# Mutating a minibinder against DNA polymerase III subunit chi

The target was the chi subunit of DNA polymerase III from Pseudomonadota, an accessory subunit of the bacterial replication machinery.

Target sequence: MGVPQVDFYILAGSVDAVRLKFACGIIEQAFLDGRRVLAWTDDAPQLDALDDLLWTFADRSFVPHEKLATDATSEAPVALVAGASPLPAGYDVLVNLGSRSAPADVAIERIVEIVDADDTRRRQGRERFREYRERGWTQQHHNIASET

The starting design was a 64-residue minibinder with three helices.

Starting sequence: MTELEKFEQEMVDLLVEAAGDKNAAKEVKKLFHKKAAEDHGLSYGEQTELAERIMDKVEERLAQ

Predicted starting complex, target first:
């Protein structure tokens, strides 16, 4: 496997709950495409918010997913983790919702970075973009218009 | 009616009862995945197909 492809999605607003709901759509589509998805958050409150949103963001959505402790494994096609611990292996897509850069040795074909207009998240996103560029990773940006 | 057809109908009934209650619907969805895997041996792909049929029926019932 070569270097990961990083897809940055740049949202117009600054409300984290809107950013997390956007992530649910990305996670669902990757799952429906037959991919194994790892969603990475900074802490337990963000992890719990994402877990609830995955169950509730759409009436028709039935995304099977589990919250994982840092040293656990799961057969579920979508796993949610929090914190700085080594990421579990065996996933095709990393959805990065936290502040940390993906590990340099990550064995994943696609990294989804979801940033928005919040000053802190924007600055941290630029730092991650620079770090991935210095690693030689392929990156694309996608600007998302959420309203007129 | 087969055991899988009974399961499908039970899930439709529960989700109709849970309509408008996101927490109740969440718990029914969790129950669905657990029973589909453990009691009926469905793969995640089969669970997705069944969930689509279930939601079609729920929406029909709620539209009446």
């Amino acid at each position: 496997m070569g270097v990961p492809q990083v897809d940055f999605y740049i949202l117009a607003g600054s409300v984290d709950a809107v950013r997390l709901k956007f992530a649910c759509g990305i996670i669902e589509q990757a799952f429906l495409d037959g991919r194994r998805v790892l969603a990475w958050t900074d802490d337990a409150p963000q992890l719990d918010a994402l877990d609830d949103l995955l169950w509730t963001f759409a009436d028709r959505s039935f995304v099977p997913h589990e919250k994982l402790a840092t040293d656990a494994t799961s057969e579920a096609p979508v796993a949610l983790v929090a914190g700085a611990s080594p990421l579990p292996a065996g996933y095709d897509v990393l959805v990065n919702l936290g502040s940390r850069s993906a590990p340099a040795d990550v064995a994943i074909e696609r990294i989804v970075e979801i940033v928005d207009a919040d000053d802190t998240r924007r600055r941290q996103g630029r730092e991650r973009f620079r770090e991935y560029r210095e690693r030689g990773w392929t990156q694309q940006h996608h600007n998302i218009a959420s309203e007129t | 009616m087969t055991e899988l057809e009974k399961f499908e109908q039970e899930m439709v009934d529960l989700l109709v009862e849970a309509a408008g209650d996101k927490n109740a619907a969440k718990e029914v969805k969790k129950l669905f995945h657990k029973k589909a895997a453990e009691d009926h041996g469905l793969s995640y792909g089969e669970q997705t197909e069944l969930a689509e049929r279930i939601m079609d029926k729920v929406e029909e019932r709620l539209a009446q």

The site on the target combined helical residues (Phe31, Leu32, Asp52, Trp55 and Thr56) with loop residues (Ala58 through Pro64, and Glu75 through Pro77), giving a mix of aromatic side chains, charges and exposed backbone. All structures and binding outcomes here were computed, and none has been measured.

Each round tested one mutation on the parent sequence, meaning the best design up to that point.

## Round 1: Q9E

Gln9, in helix 1 of the binder, had no steady contact with the target. In the model, Q9E left the binder about as sticky toward the target as before. The glutamate made no lasting contact either, so its charge probably lay too far from the interface to matter. The parent sequence was kept.

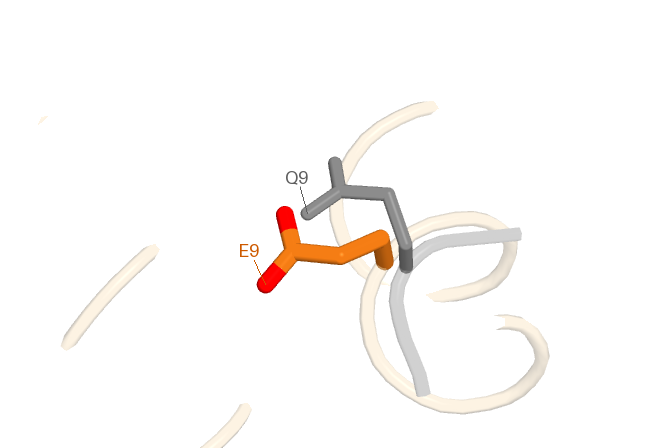
Q9E, with no target residue near enough to draw; close-ups show the old side chain in gray, the new one in orange and target residues in blue. These views use one predicted model apiece and draw its polar contacts as dashes; the text follows the consensus of the predictions, so the two can differ.

## Round 2: K30Q

Lys30, in binder helix 2, packed against the target's Trp55. Compared with the parent sequence, the binder carrying K30Q showed a loss of predicted affinity. Glutamine still lay against Trp55, and the binder's Tyr44 picked up a contact with target Glu75. The missing positive charge may have been the cost, since the target has acidic residues near Trp55. The mutation was dropped.

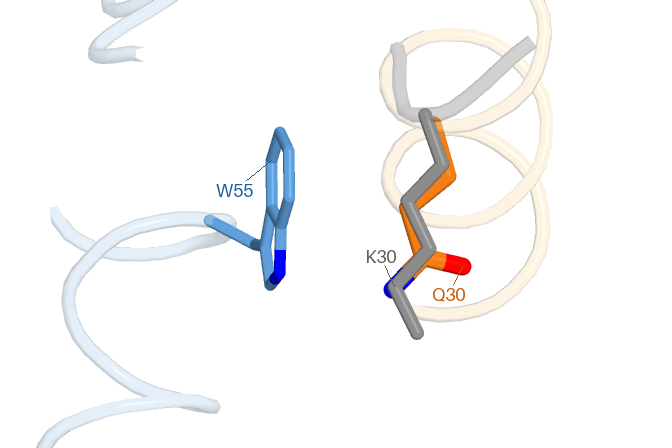
K30Q beside the target's Trp55.

## Round 3: A25Q

Ala25, also in helix 2, made no steady contact with the target. The A25Q mutant was predicted to bind more avidly than the parent sequence. The longer, polar side chain just reached the target's Asp59 and may have helped cover the edge of that loop, although so light a touch hardly explains the gain. A25Q was carried forward.

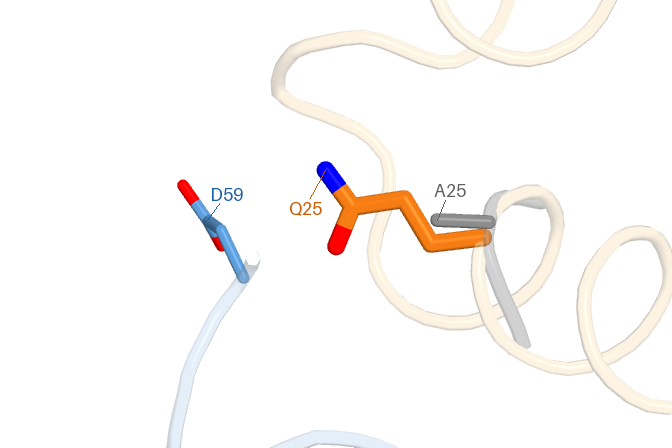
A25Q beside the target's Asp59.

## Round 4: K30E

This round gave a negative charge to binder position 30, where lysine rested on target Trp55. Introducing K30E sharply decreased the predicted affinity. Glutamate packed on Trp55 and even hydrogen-bonded to it, but also sat close to the target's Asp51. Repulsion between the two acids would fit the order seen here: positive was best, neutral worse and negative much worse. Lys30 stayed.

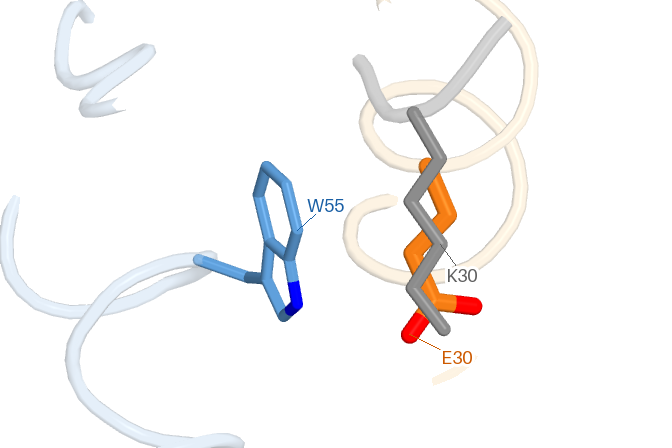
K30E beside the target's Trp55.

## Round 5: I54F

Ile54, in binder helix 3, had no steady target contact. I54F made the modelled binder stickier toward the target. The new ring packed on target Phe62, joining the binder's Phe32, His33, Ala51 and Met55 around it. Elsewhere, binder Glu52 gained a backbone hydrogen bond to target Arg60, while binder His33 lost its hydrogen bond to the Phe62 backbone.

The larger side chain probably reached a hydrophobic surface that isoleucine could not, enclosing Phe62 more fully. The parent sequence now carried A25Q and I54F.

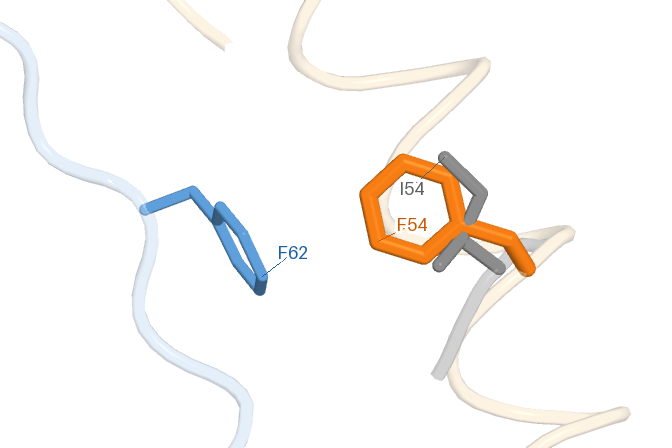
I54F beside the target's Phe62.

## Round 6: Y44R

Tyr44, in binder helix 3, lay across the target's Phe31, Pro64 and Pro77. Relative to the parent sequence, the Y44R binder showed a large loss of predicted affinity. Arginine only grazed Pro77 and gave up the other contacts. A flexible, charged side chain was probably a poor substitute for a flat ring on this nonpolar patch. Tyrosine was retained.

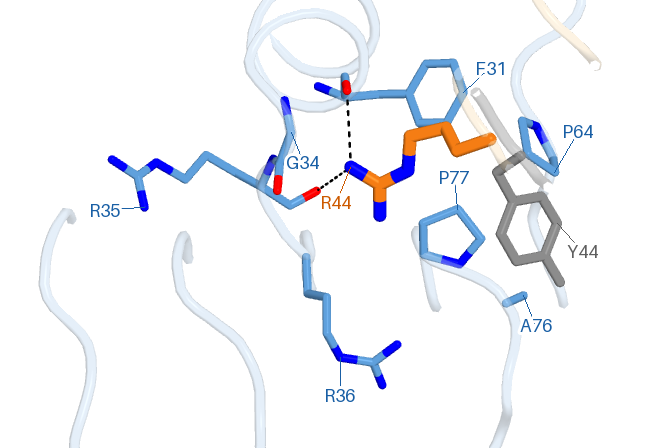
Y44R with target residues including Phe31, Arg35, Arg36, Pro64 and Pro77.

## Round 7: K29V

Lys29, in binder helix 2, hydrogen-bonded to the backbone of target Trp55, Ala58, Asp59 and Ser61, and packed on Trp55 and Phe62. The K29V mutant was expected to bind far less avidly than the parent sequence. No reliable bound arrangement emerged, so its contacts could not be read. Valine is short and has no amino group to offer the backbone carbonyls, which probably removed an anchor. It was not adopted.

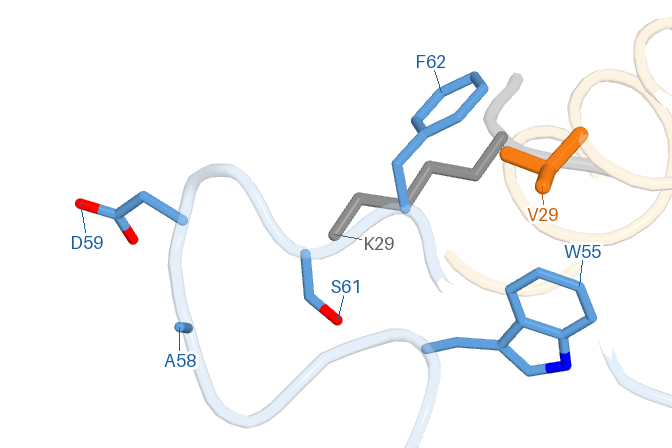
K29V with the target's Trp55, Ala58, Asp59, Ser61 and Phe62.

## Round 8: F54K

The binder's Phe54, acquired in round 5, packed on target Phe62. Introducing F54K greatly reduced the computed affinity. Lysine made no steady target contact, and the return of the hydrogen bond from binder His33 to the Phe62 backbone did not compensate. Like isoleucine, lysine failed to engage Phe62, and its charge may also have been unwelcome beside a hydrophobic cluster. Phe54 remained.

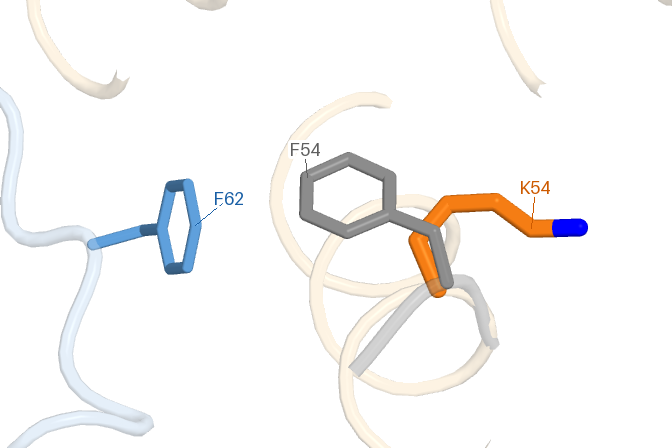
F54K beside the target's Phe62.

## Round 9: E59F

Glu59, in binder helix 3, packed on the target's Arg60 and formed a salt bridge with it. In the model, E59F rendered the binder much less sticky. Phenylalanine still packed on Arg60, and binder His33 regained its bond to the target's Phe62 backbone, but the salt bridge was gone. Contact alone apparently could not replace charge pairing. The parent sequence was unchanged.

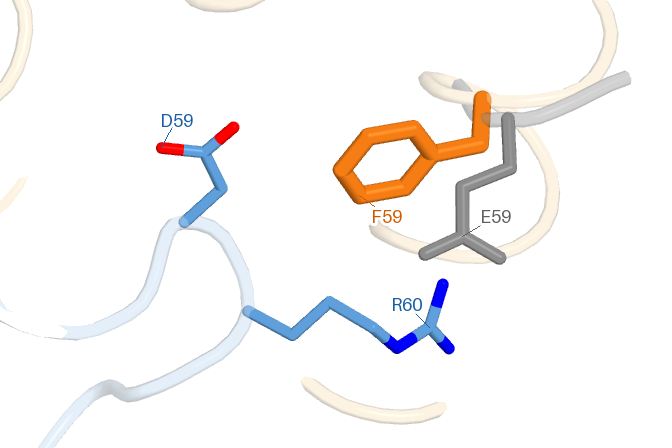
E59F with the target's Asp59 and Arg60.

## Round 10: K29F

An aromatic ring replaced the binder's Lys29, which had bonded to the target backbone and lain against Trp55 and Phe62. Compared with the parent sequence, K29F brought a steep fall in predicted affinity. The complex could not be modelled with confidence. A ring might seem suited to those aromatic neighbors, but it cannot donate lysine's hydrogen bonds, the likely deficit here too. The mutation was discarded.

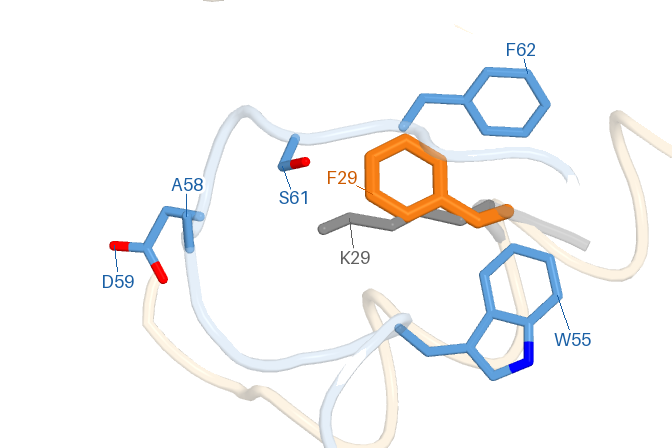
K29F with the target's Trp55, Ala58, Asp59, Ser61 and Phe62.

## Round 11: T48S

Thr48, in binder helix 3, lightly touched the target's Phe31 and Leu32. The T48S mutant was predicted to bind about as well as the parent sequence. Serine brushed the same residues, suggesting that threonine's methyl group contributed little. With no clear gain, Thr48 was kept.

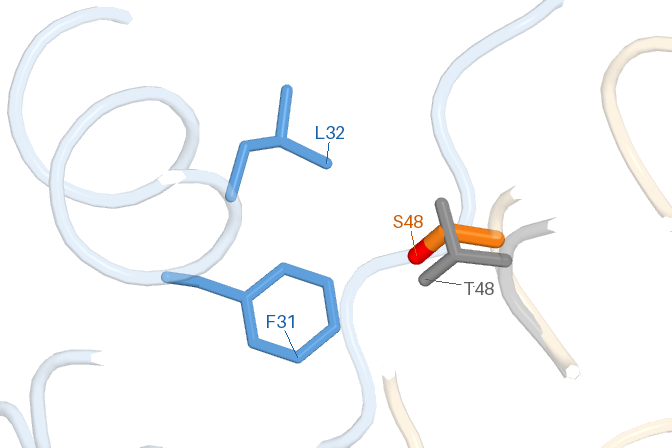
T48S with the target's Phe31 and Leu32.

## Round 12: Y44E

An acid took the place of binder Tyr44, whose ring covered target Phe31, Pro64 and Pro77. Introducing Y44E decreased the predicted affinity by a wide margin. Glutamate kept only the packing on Pro77, while binder His33 recovered its bond to the target's Phe62 backbone. Both charges had now fared badly here, which pointed to lost ring packing as the shared cause. The parent sequence stood.

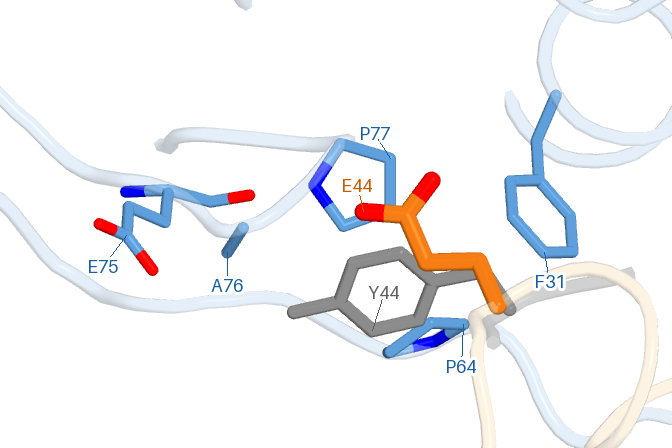
Y44E with the target's Phe31, Pro64, Glu75, Ala76 and Pro77.

## Round 13: Y44F

This mutation removed the hydroxyl from binder Tyr44, which sat on target Phe31, Pro64 and Pro77. Y44F made the modelled binder neither appreciably more nor less sticky. Phenylalanine preserved all of that packing. Taken with the charged variants, this suggested that the ring did the work and the hydroxyl was dispensable. Tyr44 stayed in the parent sequence.

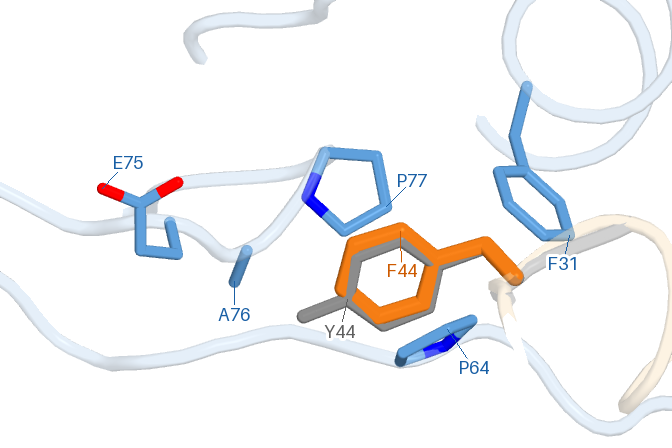
Y44F with the target's Phe31, Pro64, Glu75, Ala76 and Pro77.

## Round 14: K29Y

Tyrosine, with both a ring and a hydrogen-bond donor, replaced the binder's Lys29 against the target backbone from Trp55 to Ser61. Next to the parent sequence, the K29Y binder showed a large drop in computed affinity. Once more, no trustworthy bound structure was obtained. A neutral hydroxyl on a rigid ring probably could not imitate a charged amino group that reaches several carbonyls from a flexible stem. Lysine was kept.

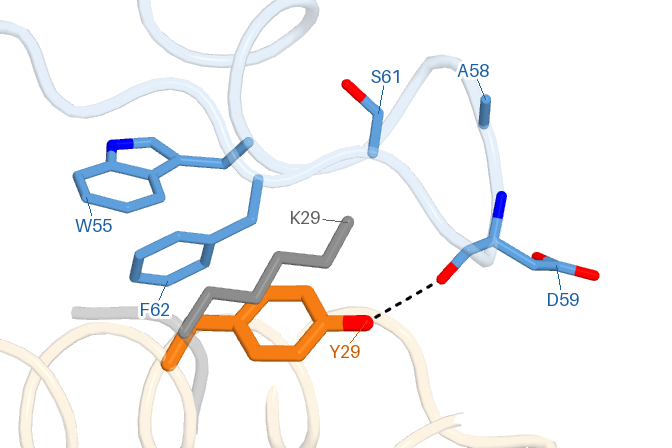
K29Y with the target's Trp55, Ala58, Asp59, Ser61 and Phe62.

## Round 15: L15F

Leu15, in binder helix 1, packed on target Phe62 in the parent sequence. The L15F mutant was expected to bind less avidly. Phenylalanine also packed on Phe62, so the contacts did not explain the decline. One possibility is that the space around Phe62, already occupied by the binder's Phe32 and Phe54, had little room for another ring. L15F was set aside.

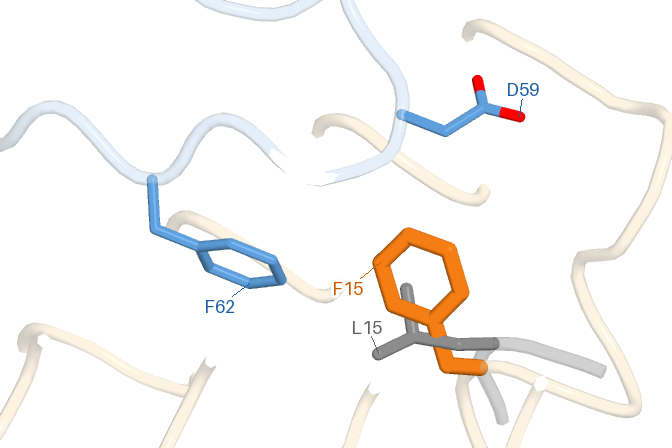
L15F with the target's Asp59 and Phe62.

## Round 16: E59V

A small, branched side chain replaced binder Glu59, a salt-bridge partner of target Arg60. Introducing E59V strongly decreased the predicted affinity. Valine made only glancing contact with Arg60. It lacked both reach and charge, and since phenylalanine had kept the packing yet also done poorly, charge seemed the more important. Glu59 was retained.

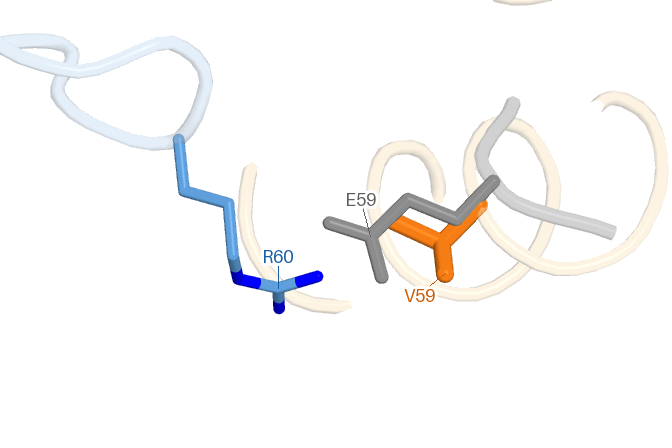
E59V beside the target's Arg60.

## Round 17: K26F

Lys26, in binder helix 2, formed a salt bridge with target Asp52 and packed on Trp55. In the model, K26F made the binder far less sticky toward the target, and its placement was too uncertain to assign contacts. Phenylalanine cannot pair with Asp52, and its bulk may have fitted poorly against the target helix. The mutation was not carried forward.

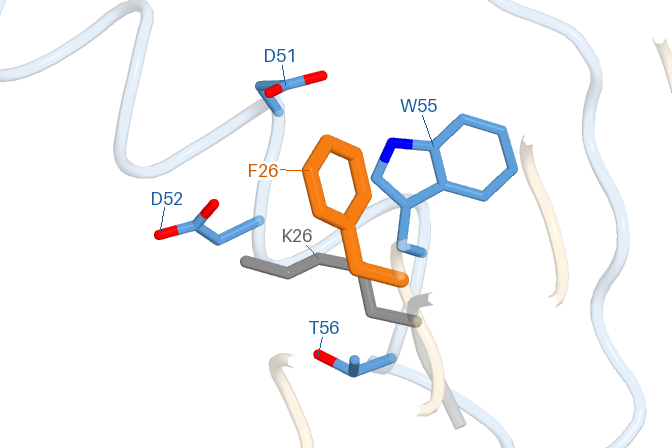
K26F with the target's Asp51, Asp52, Trp55 and Thr56.

## Round 18: K26I

Isoleucine was tried in place of the same binder lysine, which touched target Asp52 and Trp55. In comparison with the parent sequence, the K26I binder lost predicted affinity, though less severely than K26F. Isoleucine packed on Trp55 and Thr56 but formed no salt bridge. Losing that charge pair probably hurt both mutants, with the smaller side chain easier to accommodate. Lys26 stayed.

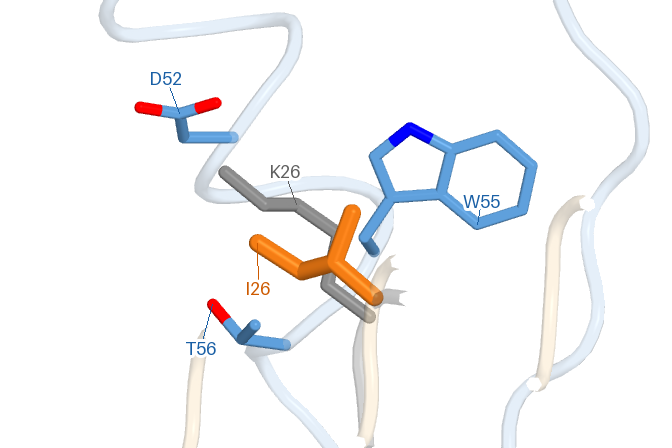
K26I with the target's Asp52, Trp55 and Thr56.

## Round 19: E59K

This mutation reversed the charge of binder Glu59, which paired with target Arg60. The E59K mutant was predicted to bind much less avidly than the parent sequence. Lysine scarcely touched Arg60, although binder His33 again bonded to the target's Phe62 backbone. Like charges may have repelled, but the neutral replacements also caused large losses, so the missing salt bridge was the simplest common explanation. Glutamate was kept.

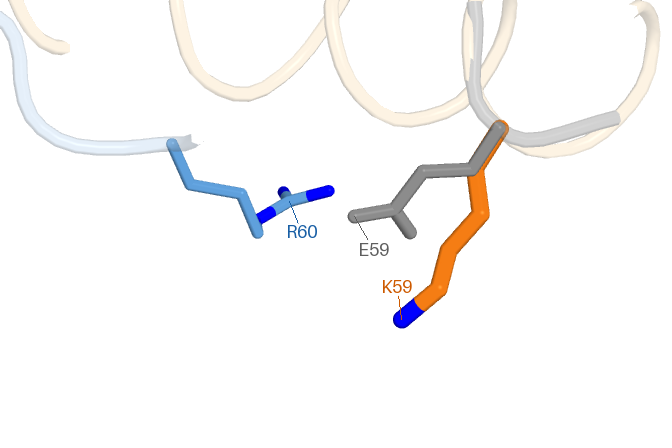
E59K beside the target's Arg60.

## The final design and what the target wants

The best design carried A25Q and I54F. It was predicted to bind far better than the starting design, and its interface was modelled with confidence.

Final sequence: MTELEKFEQEMVDLLVEAAGDKNAQKEVKKLFHKKAAEDHGLSYGEQTELAERFMDKVEERLAQ

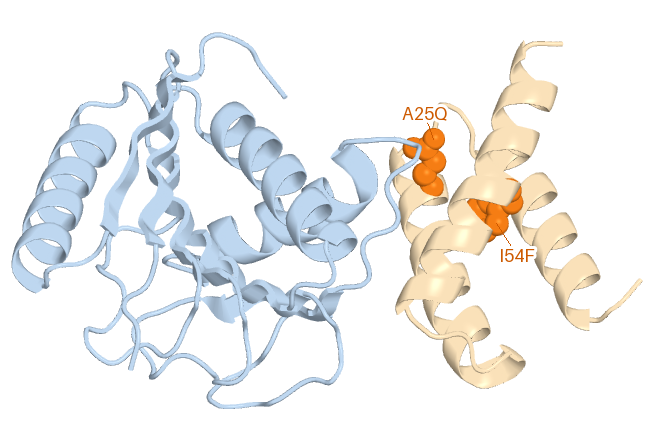
The final complex, with the target in pale blue, the binder in pale orange and the side chains changed by A25Q and I54F as orange spheres.

The predictions favored lysine at binder position 29, where it bonded to the target backbone and lay against Trp55 and Phe62. They also favored complementary charges: binder Lys26 facing target Asp52, binder Lys30 near target Asp51, and binder Glu59 facing target Arg60. The binder's Glu52 and Asp56 also paired with Arg60 in the final model, but were not tested.

On the nonpolar surfaces, the predictions favored phenylalanine at binder position 54 against target Phe62, and tyrosine or phenylalanine at position 44 over target Phe31, Pro64 and Pro77. Leucine was preferred to phenylalanine at binder position 15, and glutamine to alanine at 25. Binder positions 9 and 48 tolerated the small changes tried.

The changes to avoid, according to the models, were hydrophobic or aromatic replacements at binder positions 26, 29 and 59, removing or reversing the charge at 30, reversing it at 59, and putting charged side chains in place of the rings at 44 and 54.